# Interface changes in an antibody Fv designed against molybdenum cofactor guanylyltransferase

The target was molybdenum cofactor guanylyltransferase from Verrucomicrobiota.

Target sequence: MKPPVSQPSPRPAPACEICILAGGLSSRMGRDKARLRLGRRTLLGHVRALAAELGPPVRVIRRDLVPRCGPLGGIYTALKTTRAEAVLFLSCDMPFVSAGLVTKLLAPQPARPVAIFVEAEDIVGFPFLLPRTALPGVEAQMTAQRFSLQALAAALRARRLQLGPTAAAQLFNVNTPEDFAEARRRWARKTSATD

Starting Fv, with heavy (HC) and light (LC) chains each numbered sequentially: VH: QVQLVQSGAEVKKPGASVKVSCKASGYTLTRNYANWMRQAPGQGLEWMGWIATYRRNTKYADKFQGRVTFTLDTSISTAYMELSRLRSDDTAVYYCARWSVLDADPFYWGQGTLVTVSS VL: DVVMTQSPLSLPVTLGQPASISCRSSQSLVDIDGDTVLHWYLQKPGQSPQLLIYKVSNRASGVPDRFSGSGSGTDFTLKISRVEAEDVGVYYCMQLKHWPLTFGQGTKLEIK

Predicted structure:
Amino acid sequence: MKPPVSQPSPRPAPACEICILAGGLSSRMGRDKARLRLGRRTLLGHVRALAAELGPPVRVIRRDLVPRCGPLGGIYTALKTTRAEAVLFLSCDMPFVSAGLVTKLLAPQPARPVAIFVEAEDIVGFPFLLPRTALPGVEAQMTAQRFSLQALAAALRARRLQLGPTAAAQLFNVNTPEDFAEARRRWARKTSATD
Amino acid sequence: QVQLVQSGAEVKKPGASVKVSCKASGYTLTRNYANWMRQAPGQGLEWMGWIATYRRNTKYADKFQGRVTFTLDTSISTAYMELSRLRSDDTAVYYCARWSVLDADPFYWGQGTLVTVSS
Amino acid sequence: DVVMTQSPLSLPVTLGQPASISCRSSQSLVDIDGDTVLHWYLQKPGQSPQLLIYKVSNRASGVPDRFSGSGSGTDFTLKISRVEAEDVGVYYCMQLKHWPLTFGQGTKLEIK
């Protein structure tokens, strides 16, 4: 059985696209991180598996069009190049985000999508959803050299999806060897419990 | 085996401060919260707040805001709770407890520290 | 703050008989993933609290199957099918959905 030849254009613009920001994995230090595994999957592999469950088209952003802008570089790249009305952003560093959480962010929007960030412990961050029309606000923050998600969420007057203490566990990110050691303990516990 | 060992009982006068220690042994906790609770004689449990072991950021229950301070000494795997301007109704057993960010791990509780505030 | 209300507060039970403890929360404890974040603890005399049941109905490791939990939303029940002498202590429900963390008043179980 062989795949048919596809003709991608012209097609209707999708309502949403999922973008996984993986820009840090292409640096020399990030390549060591890119090889880290929880079970059979890399960190990015876990986030891809999550995204594949959700329905919208998925893209991995490995390189920023404008370097050295922190997470805004990847956001800008995604919004600049998307055909979708909105983009849901996932981080490759956060392997424990659940489908239930992301589905909440993807829930039907008013006639026009609005920016929504997850917030826990007074910190906004991944996952989040931005309308494509947020691009000028992202550009303004980059021009002002304000590269934090906190500043972006404030500038966009984004809605906040508050997580309580238990759900906030999903927002664990792997940045250091100590973080990875904790991630491995969680993974081993899950594997042991299912035996 | 993980153990949380707390400092010994203390007797204090009203207006003083107390500092309770909580040492983790048998396992180094890298990403979790040291939670503090208390239990007045004959009464239930009351949450006082937490300190994150990795960022050292804190959350204090509103009732204790301004009187309690949580600190860490990671070199000896020890968390501290200091309560100031003590009153007689601060007499209680004070507990530390571990809660892992990564799972619904059981709260692993210290043995408790009795603090008695009397004139 | 979420108020957790237990009943009864005192529960004398004859050995071998069943016991039932109720817990009500002032707000829903259903979290973003559909899990209900309500836990049960036992504090035996002279000891610190220990986890019995997590997320309404899941027994913690080493907890005998005579302990069971049920409920939904705001109303929860802990049952002991046959009370044994080692079950004496104070039982607390606790919610982990909302800051601040809050506990029920406690139910003191005693053998009559």

All structures were predicted, and every binding outcome was computed from their interfaces rather than measured.

## Round 1

Changing LC isoleucine 32 and LC aspartate 33 both to tyrosine was predicted to be strongly deleterious relative to the parent, here the starting design. LC Ile32 had rested against target Leu101 and Lys104, and LC Asp33 had hydrogen-bonded to target Ser98. The variant could not be placed reliably, possibly because two aromatic rings crowded this site.

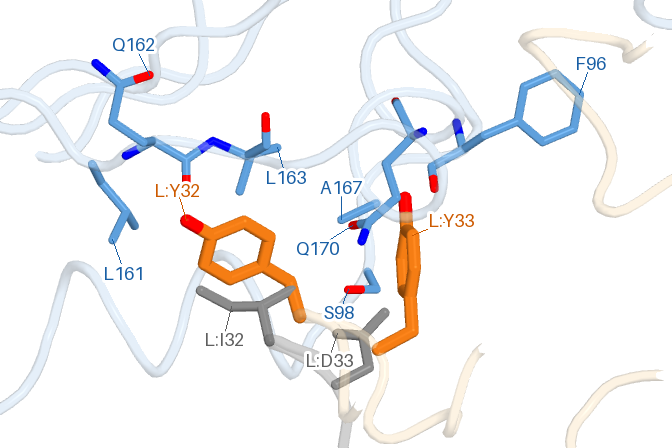
LC isoleucine 32 and aspartate 33 to tyrosine, overlaid on the parent's pose, with old side chains gray, new ones orange and target residues, including Ser98 and Leu163, blue. Only one of the repeated predictions is pictured each time, with dashes for its possible hydrogen bonds; some don't hold up in repeat predictions, and the text doesn't count them.

## Round 2

LC leucine 96 to tryptophan, with LC tryptophan 99 to lysine, came out behind in the prediction. Both new residues touched target Pro165, and LC Lys99 formed a salt bridge with target Glu121. However, the backbone hydrogen bonds from LC position 96 to target Thr166 disappeared, as did the contact of LC Leu101 with target Pro165. These losses may have outweighed the gains.

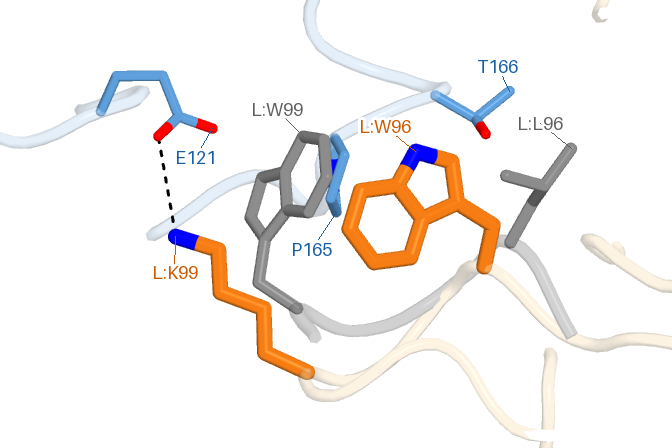
LC leucine 96 to tryptophan and tryptophan 99 to lysine, beside target Glu121, Pro165 and Thr166.

## Round 3

Together, HC asparagine 57 to tyrosine and HC aspartate 105 to lysine were predicted to be neutral and were not kept. HC Tyr57 lay against target Glu121 and Asp122, hydrogen-bonding to the latter, while HC Lys105 reached target Asp195. Loss of the salt bridge between HC Asp103 and target Arg189 may have offset these additions.

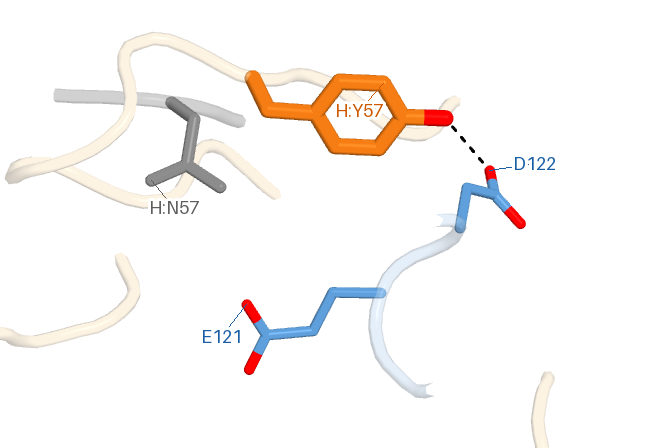
HC asparagine 57 to tyrosine, with target Glu121 and Asp122.

## Round 4

The prediction put HC arginine 31 to asparagine, plus LC isoleucine 32 to leucine, behind the parent. HC Asn31 still met target Phe172, but a hydrogen bond replaced the salt bridge to target Asp179. LC Leu32 kept the same partners as isoleucine, making the lost charge pair the likelier cause.

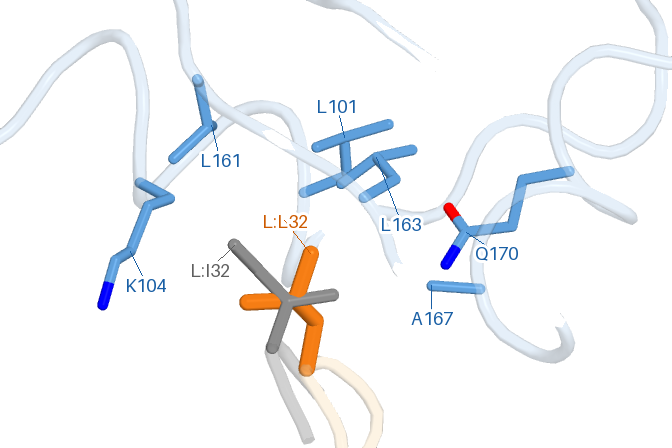
LC isoleucine 32 to leucine, near target Leu101 and Lys104.

## Round 5

Pairing HC arginine 31 to lysine with LC aspartate 31 to glutamate was predicted to be deleterious. HC Lys31 preserved the salt bridge to target Asp179 and added hydrogen bonds to target Asn173, while LC Glu31 retained the bond to the backbone of target Ala167. The contacts did not explain the decline.

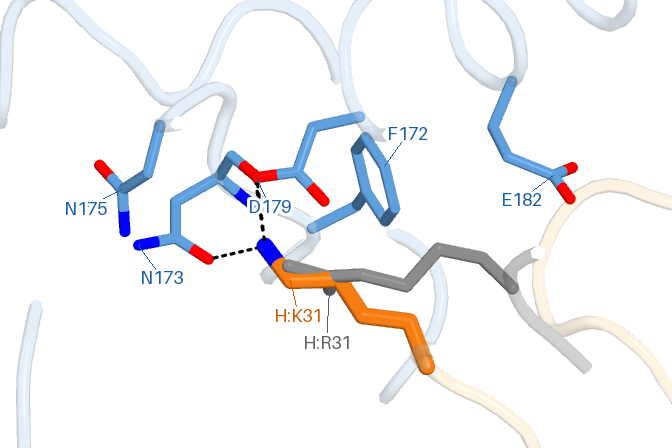
HC arginine 31 to lysine, with target Phe172, Asn173 and Asp179.

## Round 6

A variant changing HC threonine 30 to tryptophan and LC lysine 97 to leucine came out far behind in the prediction. HC Thr30 had only grazed target Glu178, Glu182 and Arg185, and LC Lys97 had brushed target Gly164 and Pro165. No dependable binding orientation emerged. The indole ring may have been too large to sit beside the target helix.

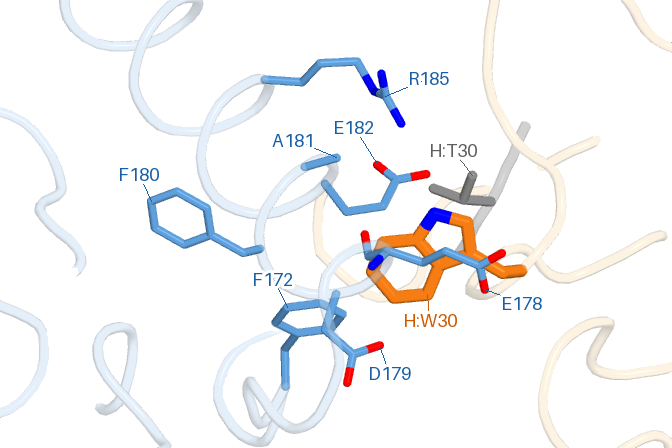
HC threonine 30 to tryptophan, overlaid on the parent's pose near target Glu178, Glu182 and Arg185.

## Round 7

HC tyrosine 33 to isoleucine and HC arginine 55 to valine were jointly predicted to be deleterious. HC Val55 settled against target Ile123, but HC Ile33, lacking a hydroxyl, gave up the hydrogen bond to target Glu121. HC Arg31 and HC Leu102 also lost their packing against target Phe172, and the salt bridge to target Arg189 broke, suggesting a wider shift in fit.

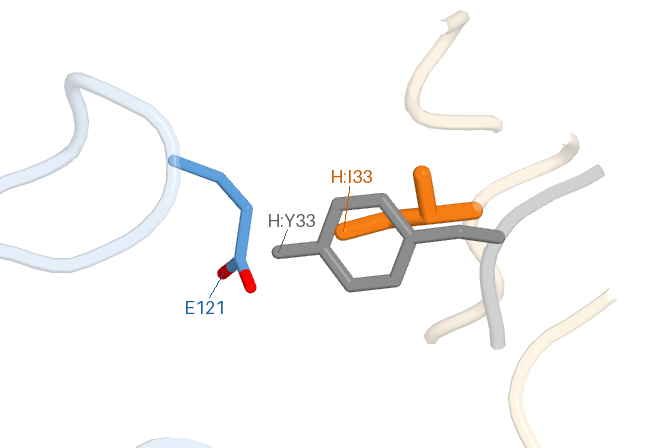
HC tyrosine 33 to isoleucine beside target Glu121, with the parent overlaid on the variant's pose.

## Round 8

Changing HC leucine 29 to proline and HC aspartate 105 to glutamate came out ahead in the prediction, and this variant became the parent. HC Pro29 packed against target Glu182, which leucine had scarcely reached, and HC Thr30 gained a hydrogen bond to target Asp179. HC position 105 made no lasting contact before or after. Proline may have steadied the first HC binding loop against the helix, although neither change was tested alone.

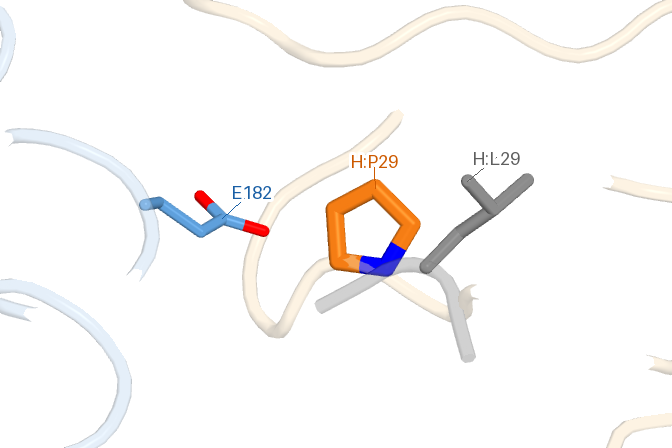
HC leucine 29 to proline, with target Glu182.

## Round 9

HC tyrosine 27 to phenylalanine, combined with HC tyrosine 33 to asparagine, fell behind the new parent in the prediction. HC Tyr27 had hydrogen-bonded to target Glu182 and Arg185, whereas phenylalanine made no persistent contact, suggesting that the hydroxyl had anchored the ring. HC Asn33 kept a hydrogen bond to target Glu121 but lost the packing there.

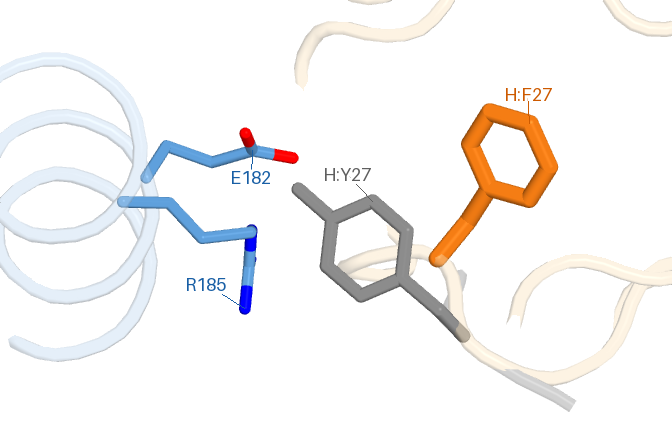
HC tyrosine 27 to phenylalanine, near target Glu182 and Arg185.

## Round 10

The combination of HC threonine 30 to histidine and HC arginine 31 to tyrosine was predicted to be strongly deleterious. HC His30 lost the hydrogen bonds to target Asp179 and Glu182. HC Tyr31 packed against the target and hydrogen-bonded to its Asp179, but lacked the salt bridge and both bonds to target Asn173. HC Tyr27 also left target Arg185. Aromatic packing apparently could not replace this polar network.

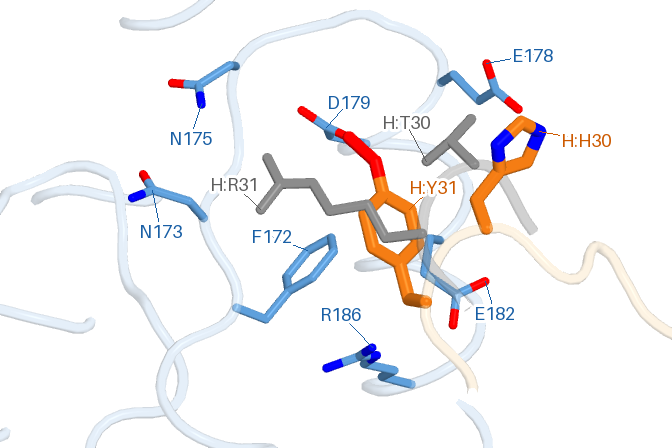
HC threonine 30 to histidine and arginine 31 to tyrosine, with target Asn173, Glu178, Asp179 and Glu182.

## Round 11

HC alanine 104 to proline, with LC isoleucine 32 to valine, was predicted to be beneficial, and both changes were carried forward. HC Pro104 lay against target Arg189, where alanine had made no stable contact, and the smaller LC Val32 still reached target Leu101 and Lys104. Added packing or a stiffer loop may have helped, but the two contributions could not be separated. The gain came despite loss of the bond from HC Thr30 to target Asp179.

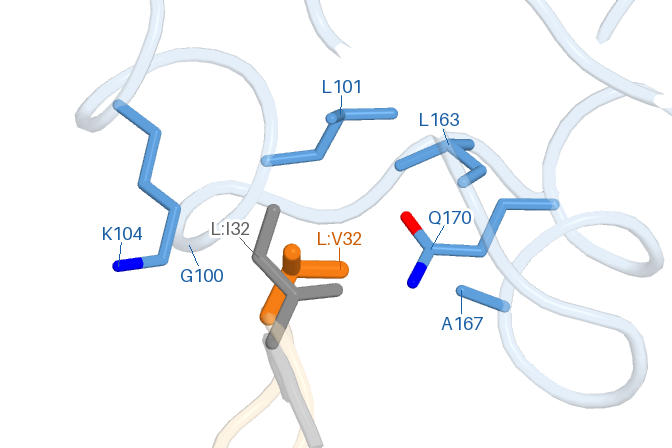
LC isoleucine 32 to valine, near target Leu101 and Lys104.

## Round 12

Changing HC arginine 31 to lysine and HC arginine 56 to glycine came out about level in the prediction, so the parent stayed. HC Lys31 reproduced the contacts of arginine with target Phe172, Asn173 and Asp179, suggesting that either long cationic side chain suited the site. HC position 56 engaged the target in neither form.

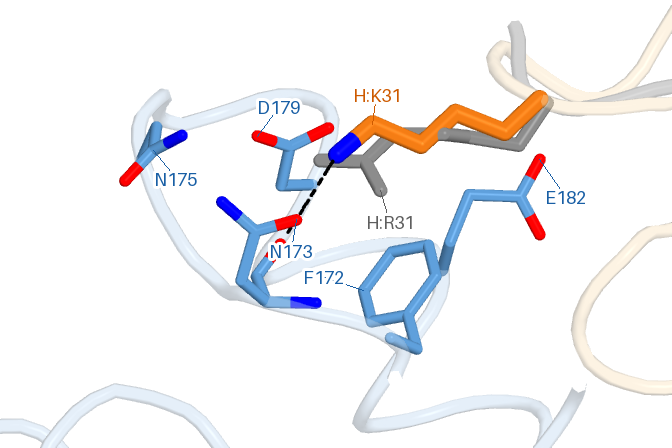
HC arginine 31 to lysine, beside target Phe172, Asn173 and Asp179.

## Round 13

When HC arginine 31 to lysine accompanied LC valine 37 to serine, the predicted effect was deleterious. Lysine again preserved the contacts of arginine, while LC Ser37 exchanged packing against target Thr166 for a hydrogen bond. Given round 12, serine was the likelier cause, perhaps because nonpolar cover suited this threonine better than another polar partner.

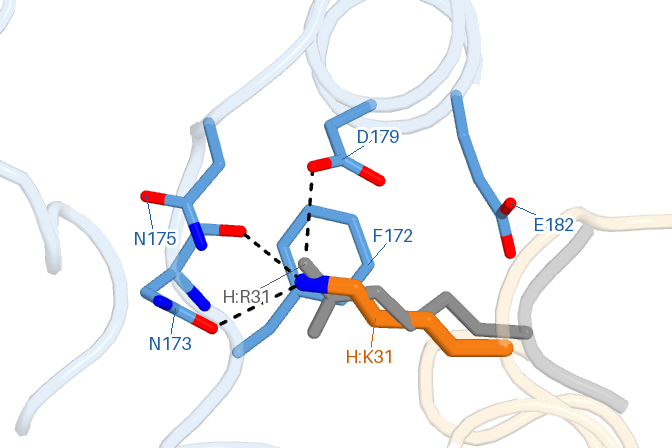
HC arginine 31 to lysine, near target Phe172, Asn173 and Asp179.

## Round 14

HC alanine 52 to leucine, with LC lysine 97 to leucine, came out behind in the prediction. HC Leu52 reached target Glu121, and LC Leu97 formed a backbone hydrogen bond with target Gly164. However, HC Val101 left target Ala169, HC Pro104 left target Arg189, and LC Asp31 lost its bond to target Ala167. The first two losses had been tolerated in round 12, so the third may have mattered more. That a complex was modelled with LC Leu97 also pointed to HC Trp30 as the larger problem in round 6.

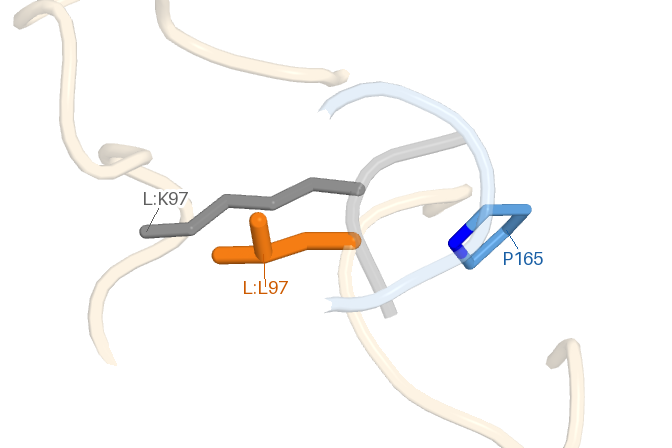
LC lysine 97 to leucine, with target Pro165.

## Round 15

HC arginine 31 to lysine, alongside LC histidine 98 to aspartate, was predicted to be neutral and was not adopted. Lysine maintained the same network as arginine, and LC position 98 only skimmed target Pro165 with either side chain. As in round 12, HC Val101 and HC Pro104 lost contact with target Ala169 and Arg189, respectively, without evident cost.

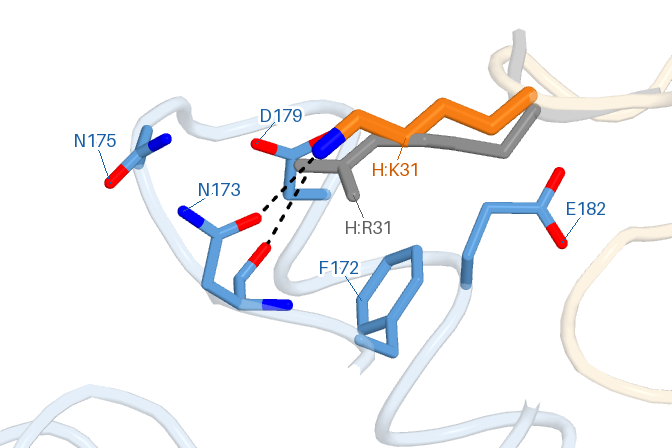
HC arginine 31 to lysine, among target Phe172, Asn173 and Asp179.

## Final design

The best design came from round 11 and finished far ahead of the start in the prediction. It carried HC leucine 29 to proline, HC alanine 104 to proline, HC aspartate 105 to glutamate and LC isoleucine 32 to valine, and its interface was modelled with confidence.

Final sequence: VH: QVQLVQSGAEVKKPGASVKVSCKASGYTPTRNYANWMRQAPGQGLEWMGWIATYRRNTKYADKFQGRVTFTLDTSISTAYMELSRLRSDDTAVYYCARWSVLDPEPFYWGQGTLVTVSS VL: DVVMTQSPLSLPVTLGQPASISCRSSQSLVDVDGDTVLHWYLQKPGQSPQLLIYKVSNRASGVPDRFSGSGSGTDFTLKISRVEAEDVGVYYCMQLKHWPLTFGQGTKLEIK

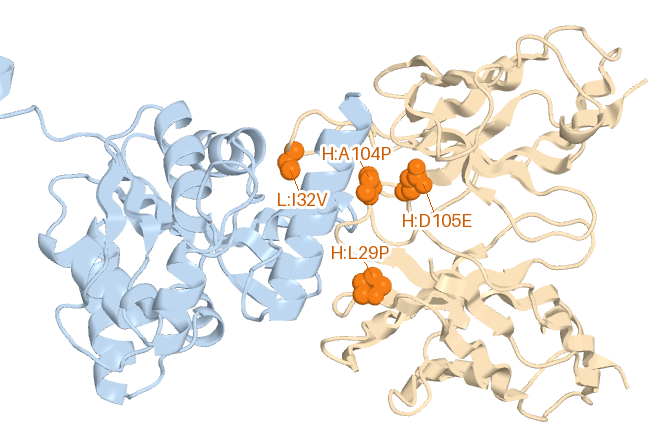
The final complex, with the target pale blue, the binder pale orange and side chains that differ from the start as orange spheres.

## What the predictions favored

Along the target helix spanning Glu178 to Arg189, the predictions favored polar contacts from HC Tyr27 and HC Thr30, with arginine or lysine at HC position 31 to pair with target Asp179. HC Leu102, never varied, supplied hydrophobic contact with target Phe96 and Phe172, and HC Asp103 paired with target Arg189. Both predicted gains included a proline next to these anchors, at HC position 29 or 104, though always with a second change.

Elsewhere, the favored design used HC Tyr33 and HC Trp50 against target Glu121, and a compact, branched side chain at LC position 32 against target Leu101 and Lys104. Nonpolar LC Val37, LC Leu96 and Trp99 of both binder chains surrounded target Pro165 and Thr166, supported by hydrogen bonds from the LC Leu96 backbone and from LC Asp31 to target Ala167.

The least favored variants placed aromatic rings at HC position 30 or at LC positions 32 and 33. More generally, the predictions favored preserving the existing hydrogen bonds and packing, since new contacts gained at their expense seldom brought a predicted benefit.